User: The target is a HAD hydrolase family protein.

Target sequence: MKKEDEKRIRELAAEAEFHQTQANEIRNQIIAFGDGENDIEMLLFAGISVAPKNAKENVKKIVKIVSDYTNDQSYISKFLKNYLFL

Starting minibinder: QREPRTLRLDSYPEGQKPGQVSRAVLTIGDEEIVLTYSAVPDEDADDPDDVIGYVLSFGPPSDPLIIEISDSPGSERAAILAFDVMLAKMRRML

In silico complex, binder last:
């Protein structure tokens, strides 16, 4: 294998590692709130995912946090107050 | 010697159309903390007021916290309340 090919391979590997790092940083900036099966993709992508107590069971299985509160009990604002130390 | 602080509310979520952005900016010296809110329009819906969810951001522009809320019954009010919570935090930092 030529020296030029080895350099090109290292450059591509570094670029891939950089893009992976950027994708992980974006995910770590996201908190997602959802309760339905159509929310699963969004919830899986986010670094923090939160479902209300009354969410679908298959949604509760995949989120990182199940709230003690239902949709009707302001679970989003209660989570954010705690997360932002309000 | 505390850095100068100002808070500007450029727009508020209630009454805005999907796709419009509500914005508040807290300036501390040379730094900014920015709060945004937008209702994300449902591009497949006939009604231009239909949404798929809400996105908020909070923090310095270089490293914001992103908040995604799916559309469901009561979600608009929940998203506006989230904006109010973070705006109240900005006011206490003033």
């Amino acid at each position: 294998m030529k020296k030029e090919d080895e350099k090109r391979i290292r450059e591509l590997a570094a670029e891939a590692e950089f893009h992976q790092t950027q994708a992980n940083e974006i995910r770590n900036q996201i908190i997602a709130f959802g309760d339905g099966e159509n929310d699963i993709e969004m919830l899986l992508f986010a670094g923090i995912s939160v479902a209300p107590k009354n969410a679908k069971e298959n949604v509760k299985k995949i989120v990182k946090i199940v709230s003690d509160y239902t949709n009707d009990q302001s679970y989003i604002s209660k989570f954010l107050k705690n997360y932002l130390f309000l | 010697q505390r850095e100068p602080r100002t808070l500007r509310l450029d727009s508020y979520p209630e009454g805005q159309k999907p796709g419009q952005v509500s914005r508040a900016v807290l300036t501390i010296g040379d730094e900014e903390i920015v709060l945004t809110y937008s209702a994300v329009p449902d591009e497949d819906a006939d009604d231009p007021d239909d949404v798929i969810g809400y996105v908020l951001s909070f923090g310095p522009p270089s490293d914001p916290l992103i908040i995604e809320i799916s559309d469901s019954p009561g979600s608009e009010r929940a998203a506006i309340l989230a904006f109010d919570v973070m705006l109240a935090k900005m006011r206490r930092m003033l």

All structures and binding changes here come from a model's prediction of each variant's interface, not from measurement.

What does E68->F do in the binder's strand 5?

Expert: E68 lies against the target's I30, A32 and M42, and its backbone hydrogen-bonds to those of I31 and F33. The mutation is expected to hurt, so the starting design stays. Phenylalanine keeps the backbone bonds and the M42 contact but loses I30 and A32, which suggests that a rigid ring fits this spot poorly.

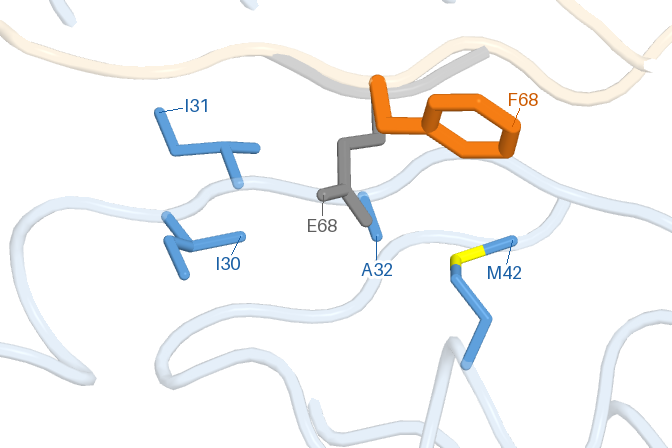
E68->F is shown with the old side chain in gray, the new one in orange, and target residues I30, I31, A32 and M42 in blue. Here and below, any dashes link polar atoms that lie close in one sampled model; the text goes by what most predictions agree on, which may be fewer bonds.

User: What about V85->E, in helix 1?

Expert: The binder's V85 touches the target's K81 and L86. Glutamate is expected to help, and this becomes the best design so far. E85 keeps only the L86 contact. Elsewhere, binder A78 now meets target I76, while binder I66, L81 and K89 lose, respectively, packing with Q29, packing with S77 and a hydrogen bond to the L84 backbone. An acid may suit the surroundings of the positively charged K81, but this model shows no salt bridge, so the cause is uncertain.

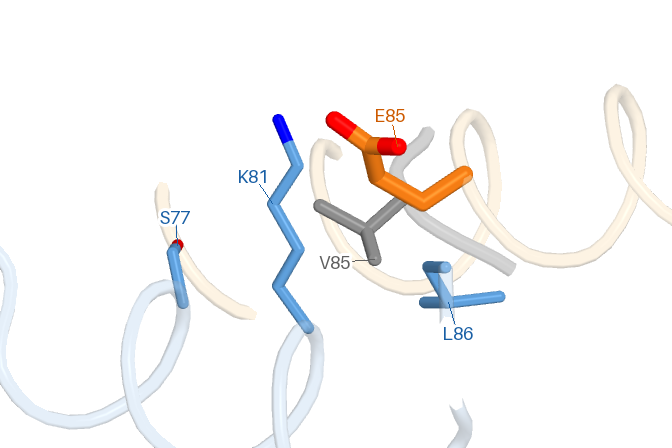
V85->E is shown with target residues S77, K81 and L86.

User: And E85->Y at the same position?

Expert: E85 rests against the target's L86. Swapping it for tyrosine is expected to hurt, so glutamate stays. The ring leaves L86 and only grazes target K81, although binder S70 gains a hydrogen bond to the target's F33 backbone. The design probably gives up a useful charge and gets little packing in return.

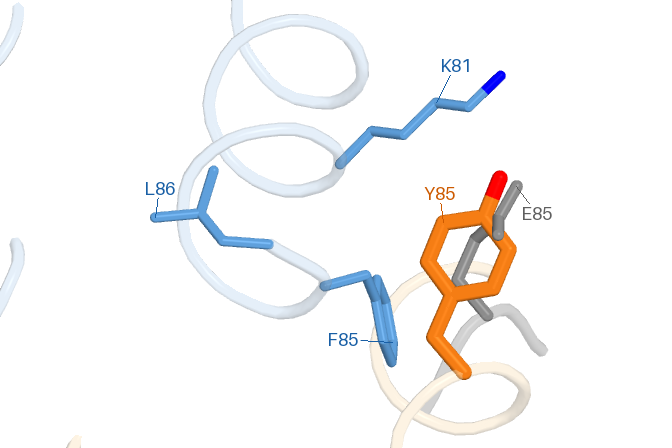
E85->Y is shown with target residues K81, F85 and L86.

User: What happens with I66->A in strand 5?

Expert: I66 pairs its backbone with the target's Q29 and I31, and its side chain meets I30. This mutation is expected to hurt badly and is dropped. Alanine retains all those contacts, while binder E85 loses target L86 and binder S70 gains a hydrogen bond to the F33 backbone. The contacts alone do not explain so large a loss, but a methyl group presumably covers much less of I30 than isoleucine does, and alanine is less inclined to form strands.

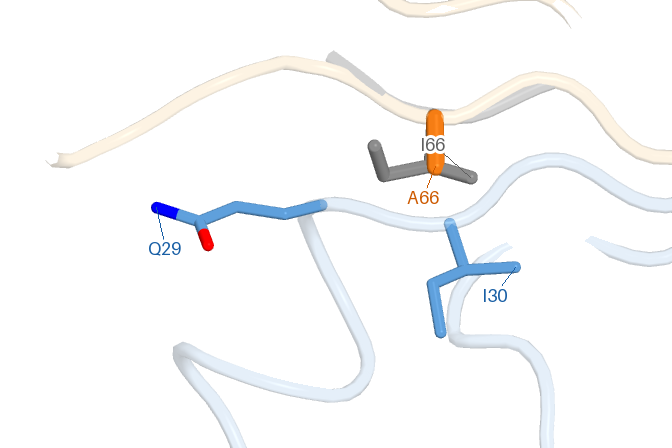
I66->A is shown with target residues Q29 and I30.

User: How does I69->W fare, further along that strand?

Expert: I69 nestles against the target's F33 and I76. Tryptophan is expected to hurt severely, so isoleucine remains. The model cannot place this binder with confidence, leaving no new contacts to interpret. The double ring is plausibly too large for the space beside those two residues.

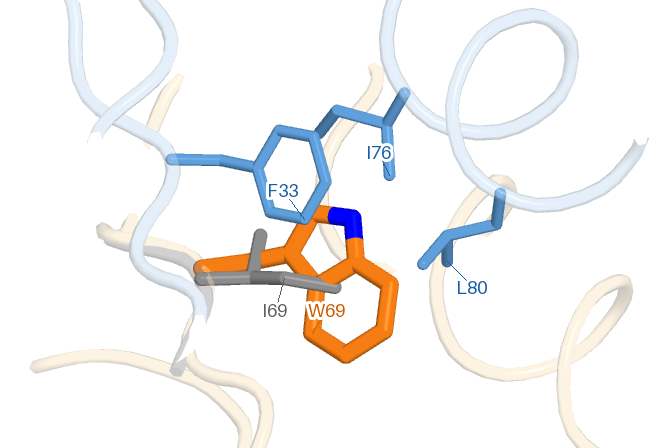
I69->W is laid onto the earlier design's pose, with target residues F33, I76 and L80.

User: What does L65->I do?

Expert: L65, also in strand 5, touches the target's I31 and L84 in the best design so far. Predicted binding hardly moves, and leucine is kept. Isoleucine holds on to I31 but not L84, suggesting that this position can do without the second contact.

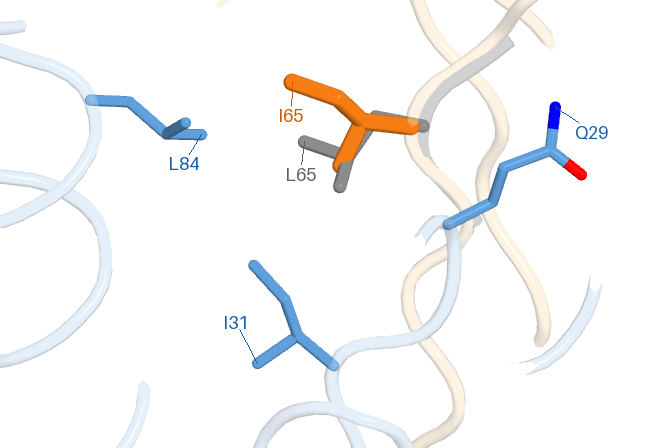
L65->I is shown with target residues Q29, I31 and L84.

User: Back at binder position 68, what about E68->L?

Expert: E68 contacts the target's I30, A32 and M42 while pairing with the I31 and F33 backbones. Leucine is expected to make little difference, so it is not adopted. The binder's pose shifts, yet L68 makes the same contacts. The negative charge seems unnecessary here, and a more hydrophobic side chain brings no evident gain.

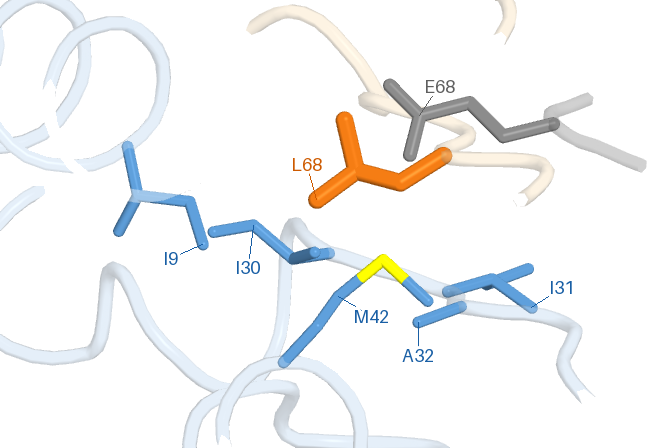
E68->L is shown with target residues I9, I30, I31, A32 and M42.

User: What does A78->D do in helix 1?

Expert: A78 touches only the target's I76. The mutation is expected to help, and it joins E85 in the best design so far. Aspartate sits against target S74 and I76, hydrogen-bonds to the backbones of Y75, I76 and S77, and also bonds to the S77 side chain. Binder A82 gains a contact with S77 too. This looks like helix capping: backbone NH groups in a helix's first turn lack partners within the helix, and a carboxylate can satisfy them.

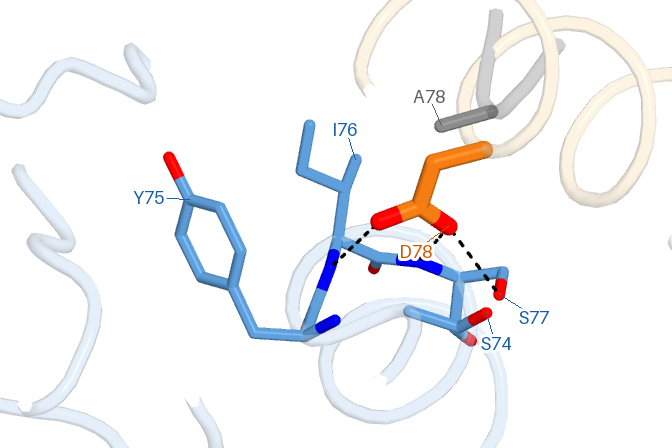
A78->D is shown with target residues S74, Y75, I76 and S77.

User: And D78->T?

Expert: D78 touches the target's S74 and I76 and makes those hydrogen bonds along Y75 to S77. Threonine is expected to hurt a great deal, so aspartate stays. T78 keeps only the I76 contact, and binder A82 loses target S77, though binder E68 picks up target M42. A neutral hydroxyl apparently cannot replace the carboxylate, which supports the capping interpretation.

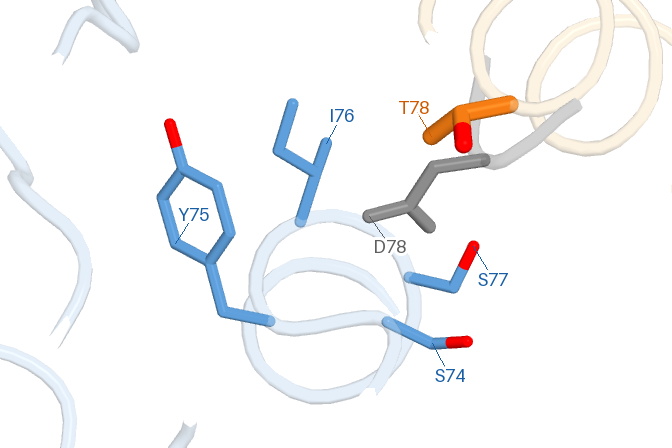
D78->T is shown with target residues S74, Y75, I76 and S77.

User: How about E85->D, in the same helix?

Expert: In the best design so far, E85 now lies against the target's K81 and forms a salt bridge with it. Shortening it is expected to neither help nor hurt, and E85 is retained. Aspartate touches target L86 instead. With the two acids performing alike, and glutamate ahead of valine and tyrosine, negative charge may matter more than one particular salt bridge.

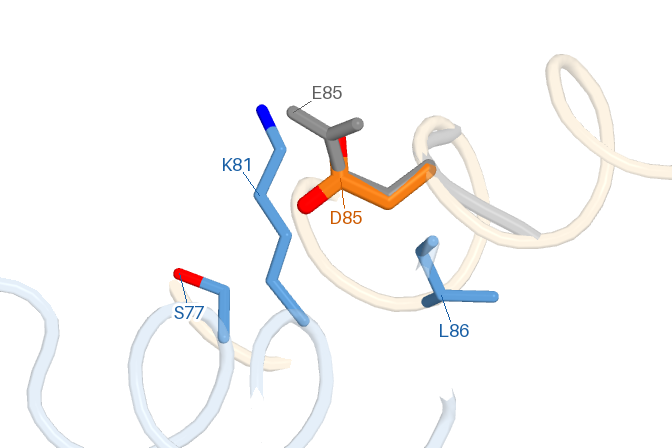
E85->D is shown with target residues S77, K81 and L86.

User: What comes of K89->R?

Expert: K89, further along helix 1, leans on the target's L86. Expected binding is about the same, so lysine stays. Arginine makes the same contact, probably because both side chains offer a long hydrocarbon stem for the leucine to rest against.

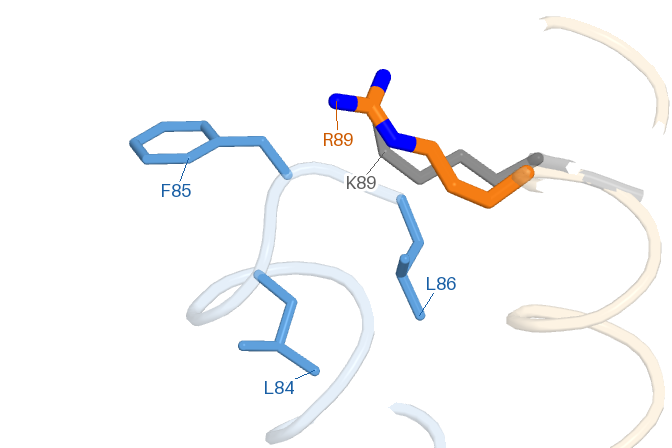
K89->R is shown with target residues L84, F85 and L86.

User: What about I69->V in strand 5?

Expert: I69 still contacts the target's F33 and I76. This design is predicted to bind about as well as the best design so far, and does not replace it. Valine reaches both partners. The site seems to accept a slightly smaller branched side chain much more readily than the bulk of tryptophan.

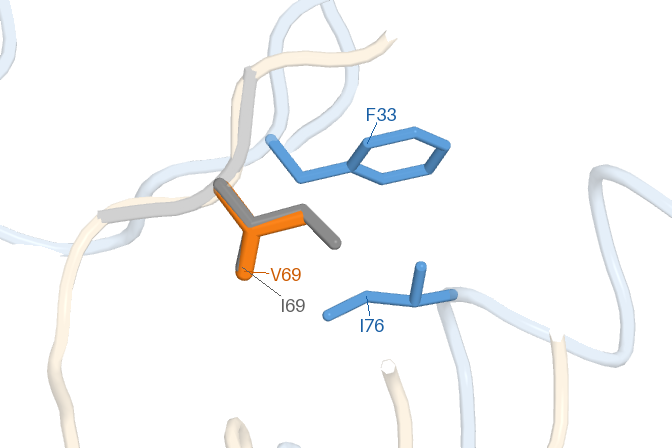
I69->V is shown with target residues F33 and I76, with the old binder laid onto the new pose.

User: How does A82->Y do in helix 1?

Expert: A82 sits against the target's S77. Tyrosine is expected to hurt greatly, and alanine is kept. The ring reaches target L80 and L84, but the binder shifts and its D78 loses the hydrogen bonds to the Y75, I76 and S77 backbones. The added bulk likely pushes the helix out of position, at a cost the new packing cannot repay.

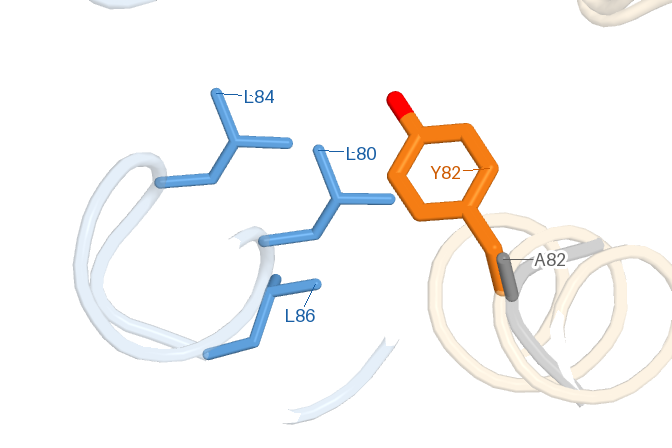
A82->Y is shown with target residues L80, L84 and L86, with the old binder laid onto the new pose.

User: And S72->N, in a binder loop?

Expert: S72 only brushes the target's D35 and N71. No real change in binding is expected, so serine remains. Asparagine contacts D35 and hydrogen-bonds to it, but a bond made from a loop may do little more than replace one with water.

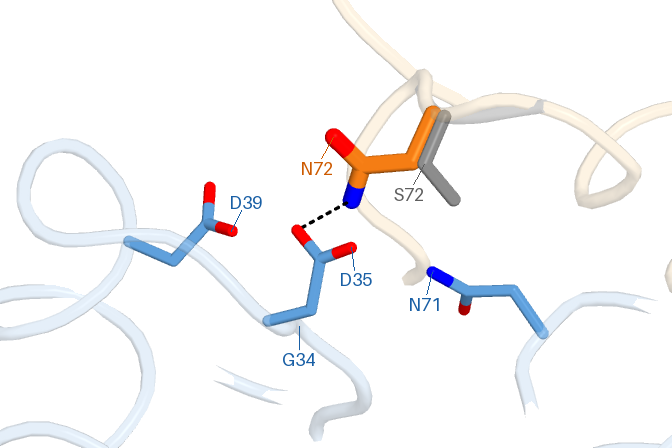
S72->N is shown with target residues G34, D35, D39 and N71.

User: What does I67->E do in strand 5?

Expert: I67 presses against the target's F33 and L80. Glutamate is expected to hurt sharply and is not carried forward. No reliable bound arrangement emerges, so its contacts are unknown. A likely cause is the cost of taking a charge out of water and burying it against hydrophobic side chains.

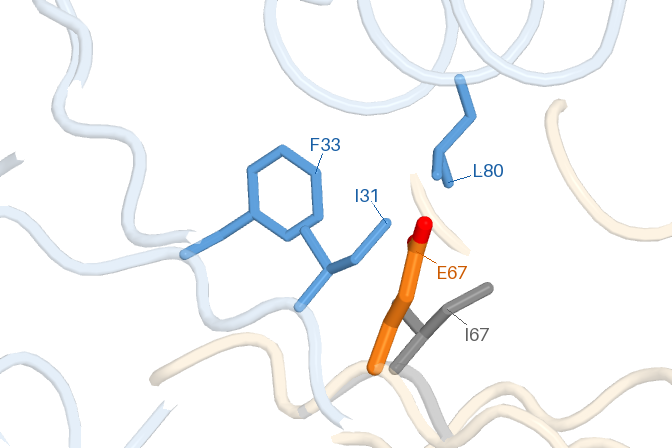
I67->E is laid onto the earlier design's pose, with target residues I31, F33 and L80.

User: What about its neighbor, with E68->K?

Expert: E68 currently touches the target's I30 and A32, alongside its backbone bonds to I31 and F33. Reversing the charge leaves predicted binding essentially unchanged, and glutamate stays. Lysine keeps the backbone bonds and I30, trading A32 for M42. Charge again appears to matter little here.

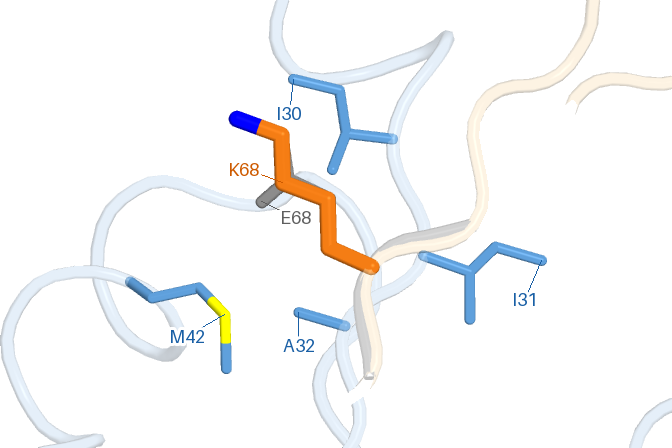
E68->K is shown with target residues I30, I31, A32 and M42.

User: And E68->A?

Expert: E68 starts from the same target contacts, I30 and A32 plus the backbone pairing. Alanine is expected to have little effect and is not adopted. It preserves the bonds to I31 and F33 and still touches A32. This position probably contributes mainly through its backbone, since only phenylalanine, of the side chains tried, carries a predicted penalty.

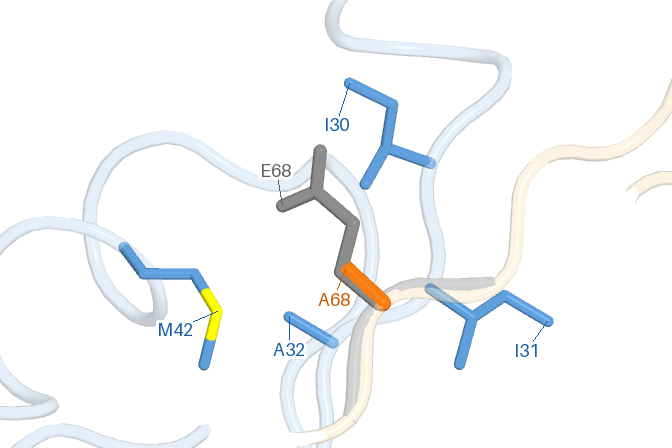
E68->A is shown with target residues I30, I31, A32 and M42.

User: What happens with M86->L in helix 1?

Expert: The binder's M86 lies against the target's L84 and L86. The mutation is expected to be roughly neutral, so methionine stays. The new leucine makes only glancing contact with target L84, which suggests that this packing adds little.

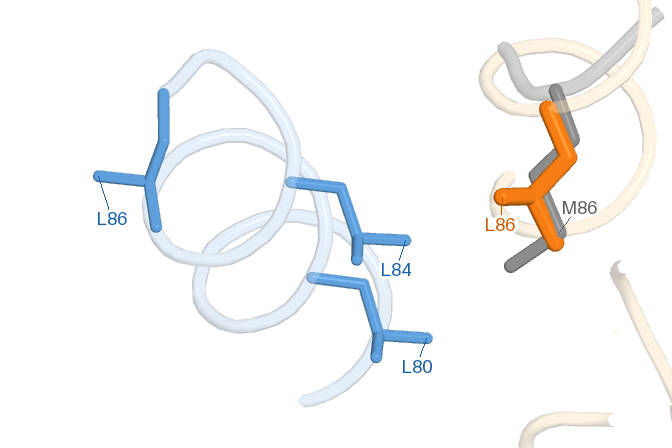
M86->L is shown with target residues L80, L84 and L86.

User: Which design is best overall, and what does this target want from a binder?

Expert: The best design carries V85->E and A78->D. Its interface is modelled with confidence, and its predicted binding is far better than that of the starting design.

Final sequence: QREPRTLRLDSYPEGQKPGQVSRAVLTIGDEEIVLTYSAVPDEDADDPDDVIGYVLSFGPPSDPLIIEISDSPGSERDAILAFDEMLAKMRRML

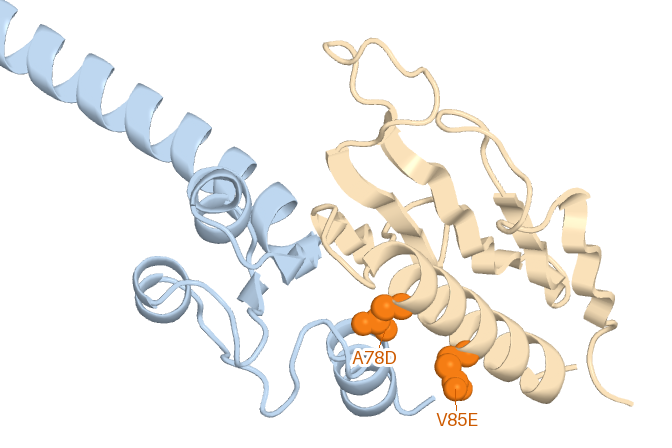
The final complex is shown with the target in pale blue, the binder in pale orange, and the side chains that differ from the start as orange spheres.

The predictions favor a binder strand that pairs, through the backbones of positions 66, 68 and 70, with the target's Q29, I31 and F33. Along it, they favor branched hydrophobic side chains: isoleucine at 66 against target I30, isoleucine at 67 against F33 and L80, and isoleucine or valine at 69 against F33 and I76. On the binder's helix, they favor aspartate at 78 to bond with the target backbone from Y75 to S77, a small residue at 82, and an acid at 85 near target K81 and L86.

Binder positions 65, 72, 86 and 89 tolerate the conservative mutations tried, and 68 accepts small, aliphatic or charged side chains. The predictions argue against alanine at 66, a negative charge at 67, threonine or alanine at 78, and bulky aromatic rings at 68, 69, 82 or 85.